User: The target is a FixH family protein from Streptomycetaceae, possibly a single domain of it.

Target sequence: MQLKLPYDTGGKEPGAKGTATLTVNPATTGGNQLTLVVAAADGKPVDVPETQLSFTLPDRDLGPLPVKLTKSGTGAWSGTAQLPLAGDWVAAVVVRSSDIDQDTETKQLTIG

Starting antibody Fv, with heavy (HC) and light (LC) chains each numbered sequentially: VH: EVQLQQSGPELVKPGASVKISCKASGYTFTGNAFNWMKQSPEKSLEWIGEILLNTGLTTDNQKFKAKATLTVDKSSSTAYMQLKSLTSEDSAVYYCARKLLLYWGQGTSVTVSS VL: DIVLTQSPASLAVSLGQRATISCRASESLSADTFQDLQWYQQKPGQPPKVLIYAKSKLFSGVPARFSGSGSGTDFSLNIHPVEEDDIAMYFCQQSRWFTTTFGGGTKLEIK

The two are predicted to dock like this:
Amino acid sequence: MQLKLPYDTGGKEPGAKGTATLTVNPATTGGNQLTLVVAAADGKPVDVPETQLSFTLPDRDLGPLPVKLTKSGTGAWSGTAQLPLAGDWVAAVVVRSSDIDQDTETKQLTIG
Amino acid sequence: EVQLQQSGPELVKPGASVKISCKASGYTFTGNAFNWMKQSPEKSLEWIGEILLNTGLTTDNQKFKAKATLTVDKSSSTAYMQLKSLTSEDSAVYYCARKLLLYWGQGTSVTVSS
Amino acid sequence: DIVLTQSPASLAVSLGQRATISCRASESLSADTFQDLQWYQQKPGQPPKVLIYAKSKLFSGVPARFSGSGSGTDFSLNIHPVEEDDIAMYFCQQSRWFTTTFGGGTKLEIK
């Protein structure tokens, strides 16, 4: 499952505005492999200073469950998450493009 | 200049509810998170929670989850906090803030008296 | 939640001297890149005003006599030389792990 999250931190630097793409595999209950790629407005991957990721299941008042992300390449981070319940989860992605500029964007994903 | 304008002071009776607003100077403001803080008369600061303007998703301090309800109106770039079942311990100044808590509203004084 | 413990709670310093305010976190705040600790000044009747962000970086318009340092669990705000305008409350703050906490505050006075 792939989620595209447009973001804008309000900064002036490269990478302040773009798209975070989150890949969740297999997007089922249990263990999931996660990849996060941040691309600038020109579509090129960009190494922003920090990214954060969490999952919340609002209907069950569960979360936010933070994900440990490890840098895996240019503009890319990877990690794993245990999603213990089926339902409509919300992924929250933080992109920090400078010491003072960040944005949080969310997308729903259904875990079946 | 970035501005956050909060609603005026409230004097209320115990058991009542109050709704505080925080309006951003919206069209020049980037980022979507509003944060709320309580400052009690002893001057301590406590974070109540965060709400995202675009989605209405909240992250709450569990201490305040039963007390405070956060909402947003995306069209007016305004965040709201409702405090319910007020007691004297809820008497405080309440602040909103944005952009990594770099920009703060002027504060809203809430006084709960019998 | 990460608990921030400030010390001292109150500090009296002569004009021109150094004031040092300590903030200890219950968990390490540092990653190798960006650090979540900020310092604020608050004068009576006003909202808090950021002085230091990212542990040690001076916010725009803040005098160079303010400085922040530290890493891991131990952080300090230094004011040197102390001026009369510095009479205020000072707070540290962090936002690691999707929650925000503040230190208990330090009152700075001139003796």

Expert: Every structure and binding outcome discussed here is a computational prediction, not a measurement.

User: What do HC Leu52Glu and LC Phe98Ile do? The leucine packs on target Thr104, the phenylalanine on target Gln52, Leu53, Ser54 and Pro66.

Expert: They are predicted to be very harmful, leaving no reliable pose. Burying a charge against Thr104 may be costly, though the lost ring could also matter.

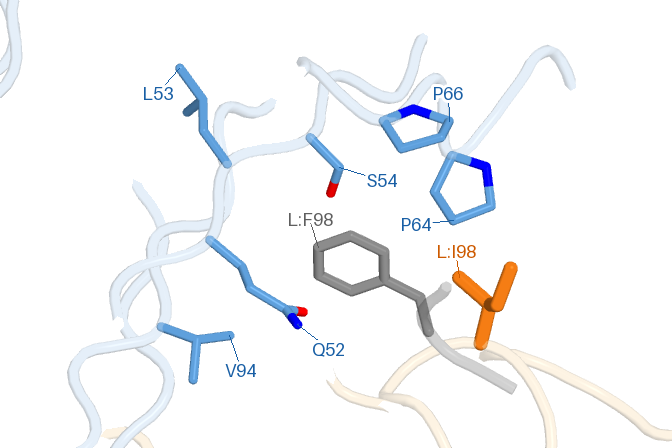
LC Phe98Ile near target Gln52 and Pro66, with the old side chain gray, the new orange and the target blue. In every panel, a dashed line is a polar contact in that particular model; only those that persist from model to model count as bonds in the text.

User: And HC Leu102Asp with LC Phe34Tyr? The leucine touches target Ile100; the ring covers target Pro49, Arg96, Ser98 and Asp99.

Expert: Predicted binding is far weaker, and no credible complex emerges. Aspartate probably suits greasy Ile100 poorly, but the tyrosine's share is unknown.

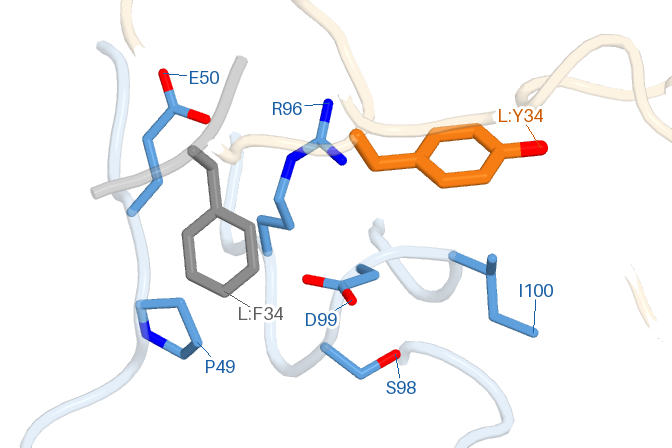
LC Phe34Tyr, overlaid on the earlier pose, near target Pro49 and Arg96.

User: What about LC Phe34Asp, at that same position, with HC Thr30Gly, where threonine rests on target Gly10?

Expert: The pair is predicted to be harmless, so the baseline stays. LC Asp34 has no lasting contact, but HC Gly31 gains a backbone hydrogen bond with target Asp8, perhaps compensating.

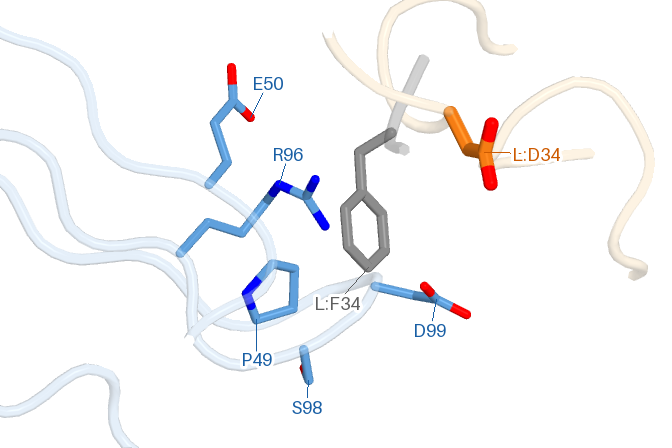
LC Phe34Asp near target Pro49 and Arg96.

User: Take HC Lys99Arg, HC Leu100Tyr and LC Tyr53His. The lysine pairs with target Asp101, the leucine packs on Arg96, Ile100 and Gln102, and the tyrosine on Asp99 and Ile100.

Expert: These are predicted to diminish binding. The salt bridge survives and HC Tyr100 hydrogen-bonds to target Gln102, but LC His53 only grazes Ile100. Thinner packing around Ile100 may be responsible.

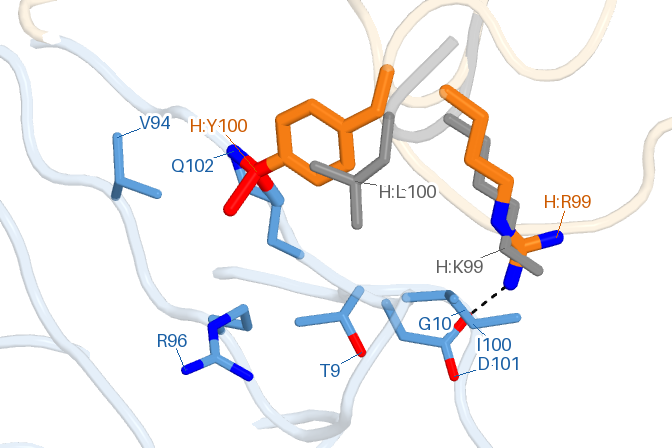
HC Leu100Tyr and Lys99Arg near target Ile100, Asp101 and Gln102.

User: How about HC Leu52Thr, HC Thr55Phe and LC Phe98Leu? Thr55 brushes target Thr106, while the others cover Thr104 and the Gln52 patch.

Expert: The design is predicted to bind more weakly. HC Thr52 keeps target Thr104, HC Phe55 reaches Thr106, and LC Leu98 shifts to Pro64. With packing at all three, the cause is unclear.

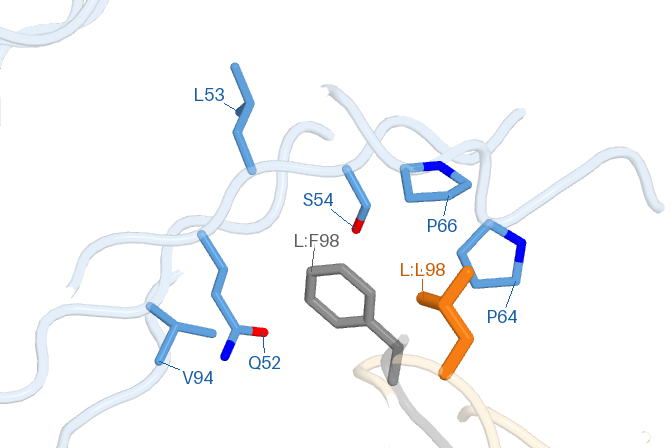
LC Phe98Leu near target Gln52, Pro64 and Pro66.

User: And HC Ala33Pro, LC Ser30Asp and LC Trp97Phe? Only the tryptophan has a steady contact, with target Pro66.

Expert: Predicted binding hardly changes. The smaller ring still meets Pro66 and apparently suffices. HC Gly31 replaces HC Asn32 in hydrogen-bonding to target Thr104.

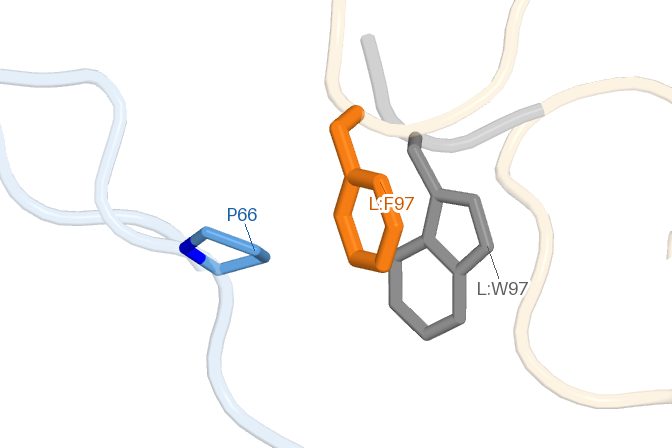
LC Trp97Phe beside target Pro66.

User: What of HC Leu57Phe, LC Phe34Ser and LC Phe98Val? The leucine skims target Val90 and Thr106; the rings cover the Pro49 and Gln52 patches.

Expert: Together they are predicted to boost binding, and this becomes the baseline. Both LC positions lose their packing, while HC Phe57 lies on target Thr56, Val90 and Thr106. A broad ring across these strand residues is the likeliest gain.

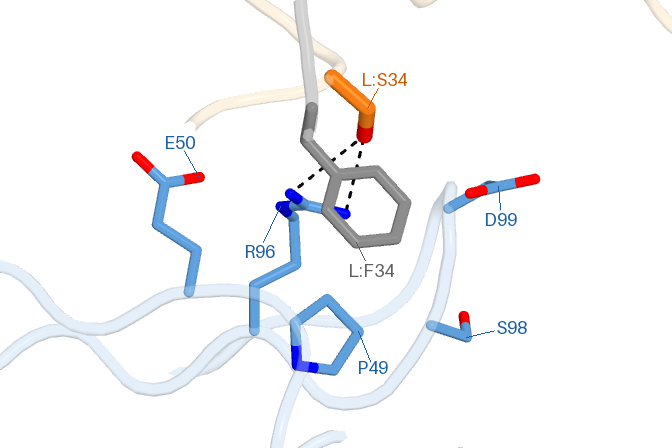
LC Phe34Ser near target Pro49, Glu50 and Arg96.

User: From there, HC Leu52Ile, LC Ser34Thr and LC Gln35Pro? The leucine sits on target Thr104, both LC residues graze Glu50, and the glutamine also grazes Arg96.

Expert: This set is predicted to destabilize the complex. HC Ile52 keeps target Thr104, LC Thr34 packs on Glu50 and LC Pro35 on Arg96. The contacts don't explain the loss; proline might strain the loop.

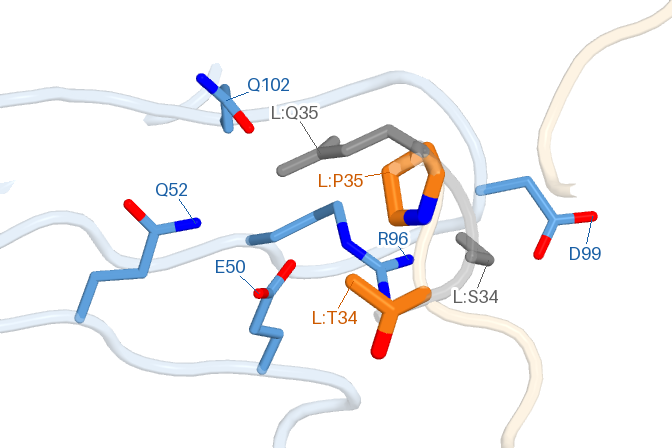
LC Gln35Pro and Ser34Thr near target Glu50 and Arg96.

User: HC Phe57Tyr with LC Ser34Ala? The ring spans target Thr56, Val90 and Thr106; the serine is just within reach of Glu50.

Expert: They are predicted to be harmless, leaving the baseline in place. HC Tyr57 hydrogen-bonds to target Thr56 and keeps the other packing, suggesting the ring matters more than the hydroxyl.

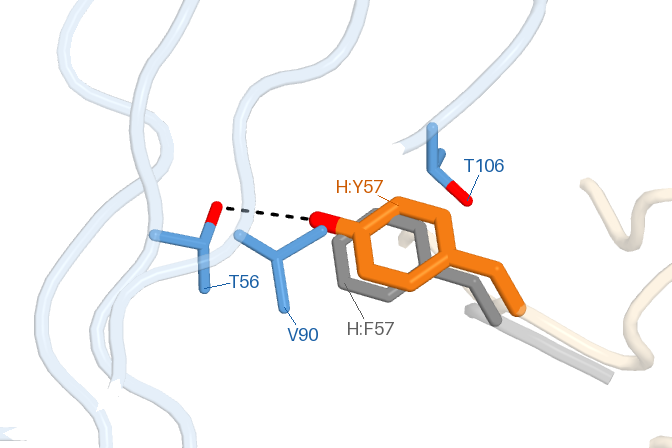
HC Phe57Tyr against target Thr56, Val90 and Thr106.

User: Consider HC Tyr27Arg, LC Tyr53Ile and LC Lys57Arg. Tyr27 has no stable partner, Tyr53 covers target Asp99 and Ile100, and Lys57 pairs with Asp99.

Expert: No real change is predicted. HC Arg27 hydrogen-bonds to target Gly10's backbone, LC Ile53 packs on Asp99, and LC Arg57 keeps the salt bridge, so either positive residue seems to serve.

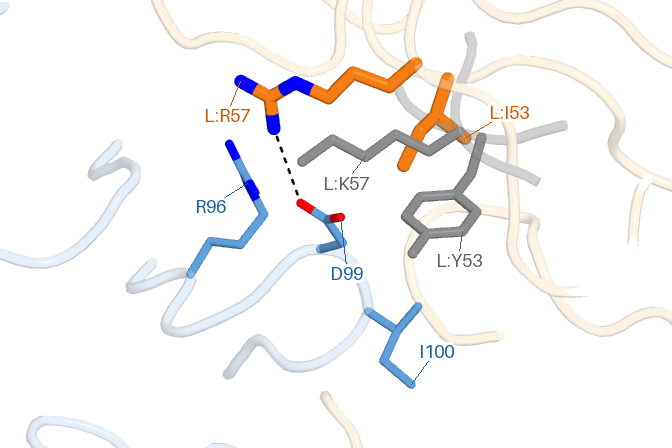
LC Tyr53Ile and Lys57Arg near target Asp99 and Ile100.

User: What about HC Leu52His and LC Gln35Leu, replacing the contact on target Thr104 and light touches on Glu50 and Arg96?

Expert: They are predicted to destabilize the complex severely, with no dependable pose. Every design replacing HC Leu52 has fared worse, hinting at a shape-specific fit, although none changes it alone.

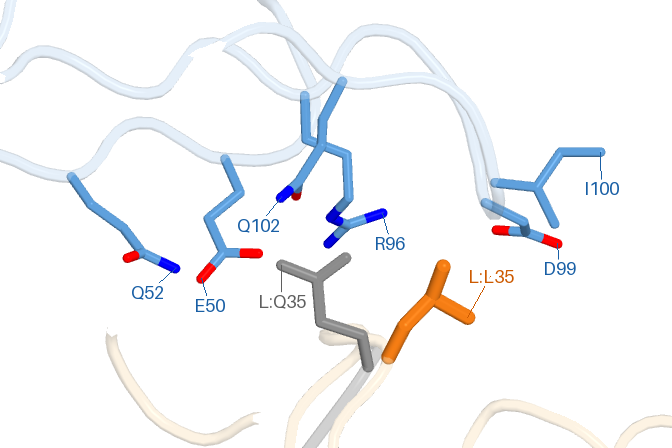
LC Gln35Leu near target Glu50 and Arg96.

User: And HC Gly31Thr, HC Asn54Thr and LC Ser34Gly? Gly31 skims target Asp8, Thr9, Gln102 and Asp103, Asn54 hydrogen-bonds to Glu105, and Ser34 grazes Glu50.

Expert: The combination is predicted to be harmful. HC Thr31 loses contact and HC Thr54 only brushes target Glu105. The missing hydrogen bond is a plausible cause.

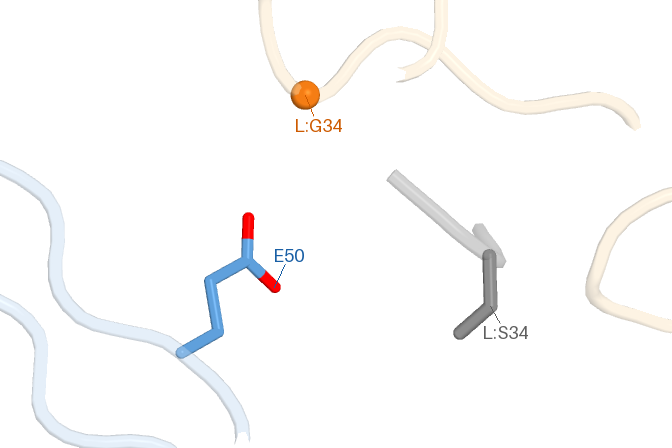
LC Ser34Gly near target Glu50, with the old binder overlaid on the new pose.

User: How do HC Thr55Ser and LC Ser34Phe fare? The old residues lightly touch target Thr106 and Glu50, respectively.

Expert: This design is predicted to bind more tightly and becomes the baseline. The restored LC Phe34 packs on target Glu50 and Arg96, its backbone hydrogen-bonding to Glu50, and LC Asp36 gains a salt bridge with Arg96. HC Ser55 still only grazes Thr106, so the ring probably contributes more.

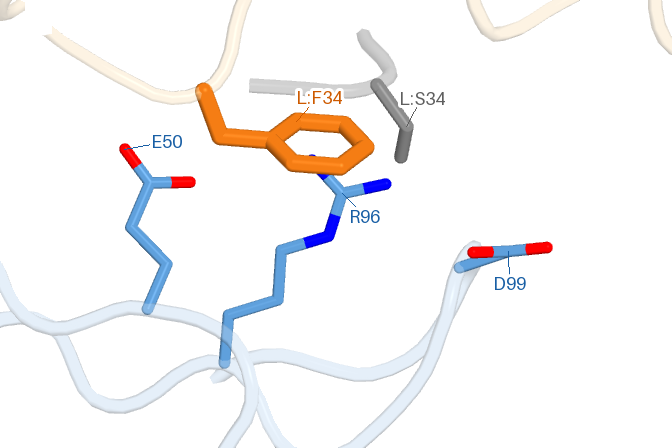
LC Ser34Phe near target Glu50 and Arg96, with the old binder overlaid on the new pose.

User: What about HC Asn32Ala and LC Val98Phe? The asparagine hydrogen-bonds to target Thr104's backbone, and the valine now rests on Pro64.

Expert: Their predicted effect is neutral. LC Phe98 regains the target's Gln52 patch and adds Val94, while HC Ala32 loses the hydrogen bond. These may cancel, or neither may matter much.

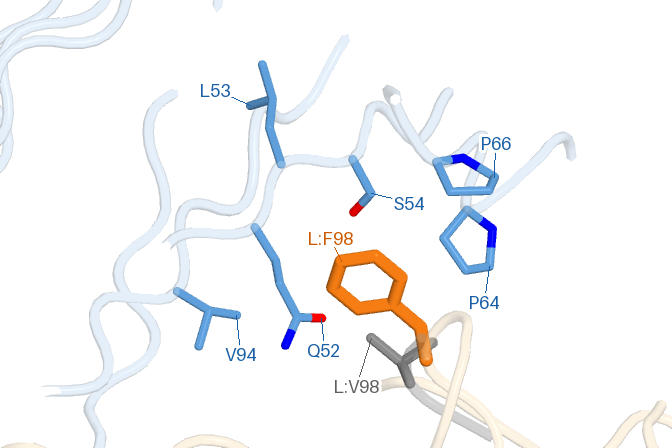
LC Val98Phe near target Gln52, Pro66 and Val94.

User: And HC Asn54Arg with LC Ala31Ser? The asparagine bonds to target Glu105; the alanine has no regular contact.

Expert: These are predicted to be helpful and join the baseline. HC Arg54 forms salt bridges with target Asp103 and Glu105. LC Ser31 hydrogen-bonds to Glu50, as LC Phe34 trades its backbone bond for wider packing. Both mutations suit acidic partners, so either could account for the gain.

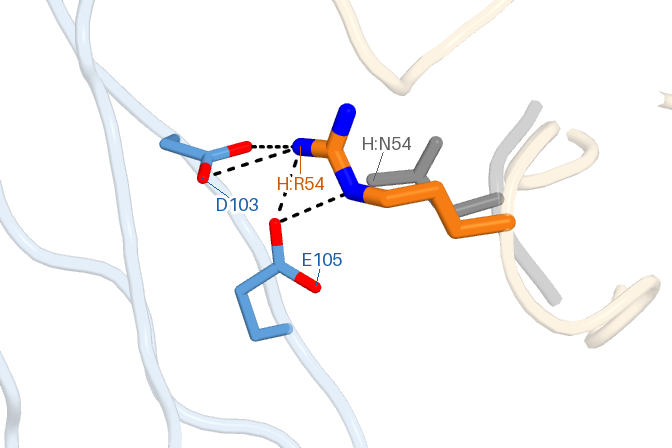
HC Asn54Arg beside target Asp103 and Glu105.

User: What do HC Arg54Ile and LC Tyr53Leu do? The arginine holds that acidic pair, and the tyrosine covers target Asp99 and Ile100.

Expert: They are predicted to diminish binding sharply. HC Ile54 makes no steady contact, and LC Leu53 keeps only target Ile100. Since a design with LC Ile53 held up, the lost salt bridges are the stronger suspect.

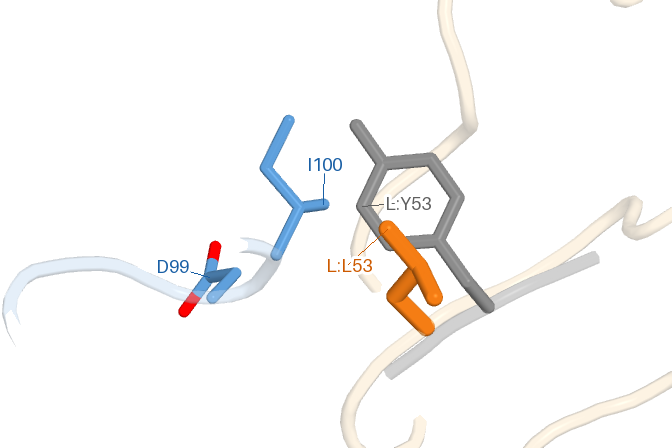
LC Tyr53Leu near target Asp99 and Ile100.

User: HC Ser55Asp with HC Leu100Val? The serine now hydrogen-bonds to target Thr106, and the leucine packs on Ile100 and Gln102.

Expert: Both together are predicted to be harmless, and the baseline stands. The new side chains keep those same contacts, which likely explains the tie.

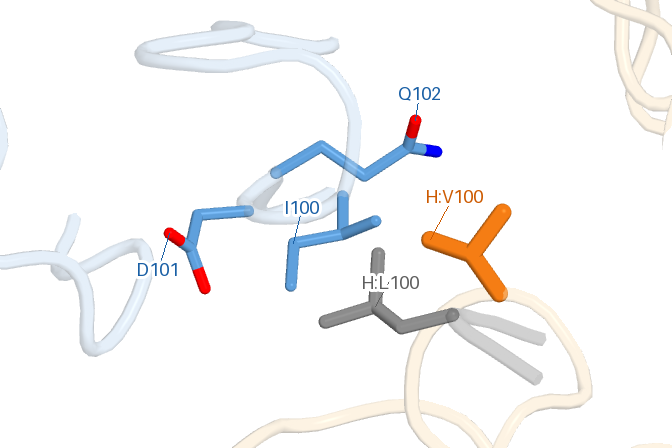
HC Leu100Val near target Ile100 and Gln102.

User: Which design is best overall?

Expert: The one carrying HC Asn54Arg, Thr55Ser and Leu57Phe with LC Ala31Ser and Phe98Val. It is predicted to bind far more tightly than the start, with a confidently modelled interface.

Its sequence: VH: EVQLQQSGPELVKPGASVKISCKASGYTFTGNAFNWMKQSPEKSLEWIGEILLRSGFTTDNQKFKAKATLTVDKSSSTAYMQLKSLTSEDSAVYYCARKLLLYWGQGTSVTVSS VL: DIVLTQSPASLAVSLGQRATISCRASESLSSDTFQDLQWYQQKPGQPPKVLIYAKSKLFSGVPARFSGSGSGTDFSLNIHPVEEDDIAMYFCQQSRWVTTTFGGGTKLEIK

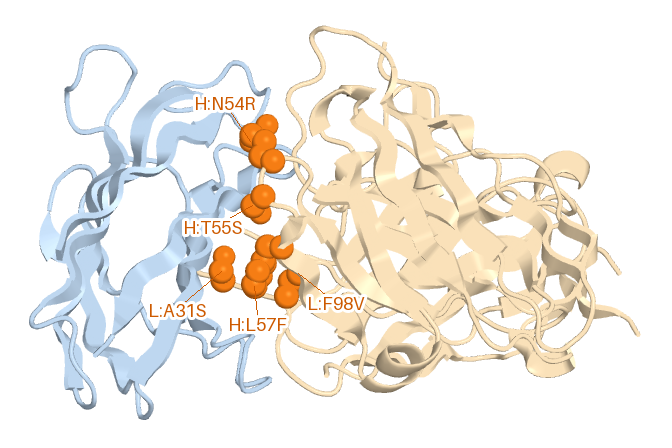
The final complex, with the target pale blue, the binder pale orange and side chains differing from the start as orange spheres.

User: What does this target want from a binder?

Expert: Along the target's strands, the predictions favor an aromatic ring at HC 57 over Thr56, Val90 and Thr106, arginine at HC 54 facing Asp103 and Glu105, and leucine at HC 52 on Thr104.

Around the target's Ile100 loop, they favor nonpolar side chains at HC 100 and 102, tyrosine or isoleucine at LC 53, and a positive charge at LC 57 for Asp99. Phenylalanine at LC 34 suits the surface from Pro49 to Arg96, with serine at LC 31 bonding to Glu50. A ring at LC 98 appears optional.

They argue against replacing HC Leu52 or LC Gln35, putting a charge at HC 102, or losing the polar reach of HC 54. Because the mutations come in groups, these single-position preferences remain inferences.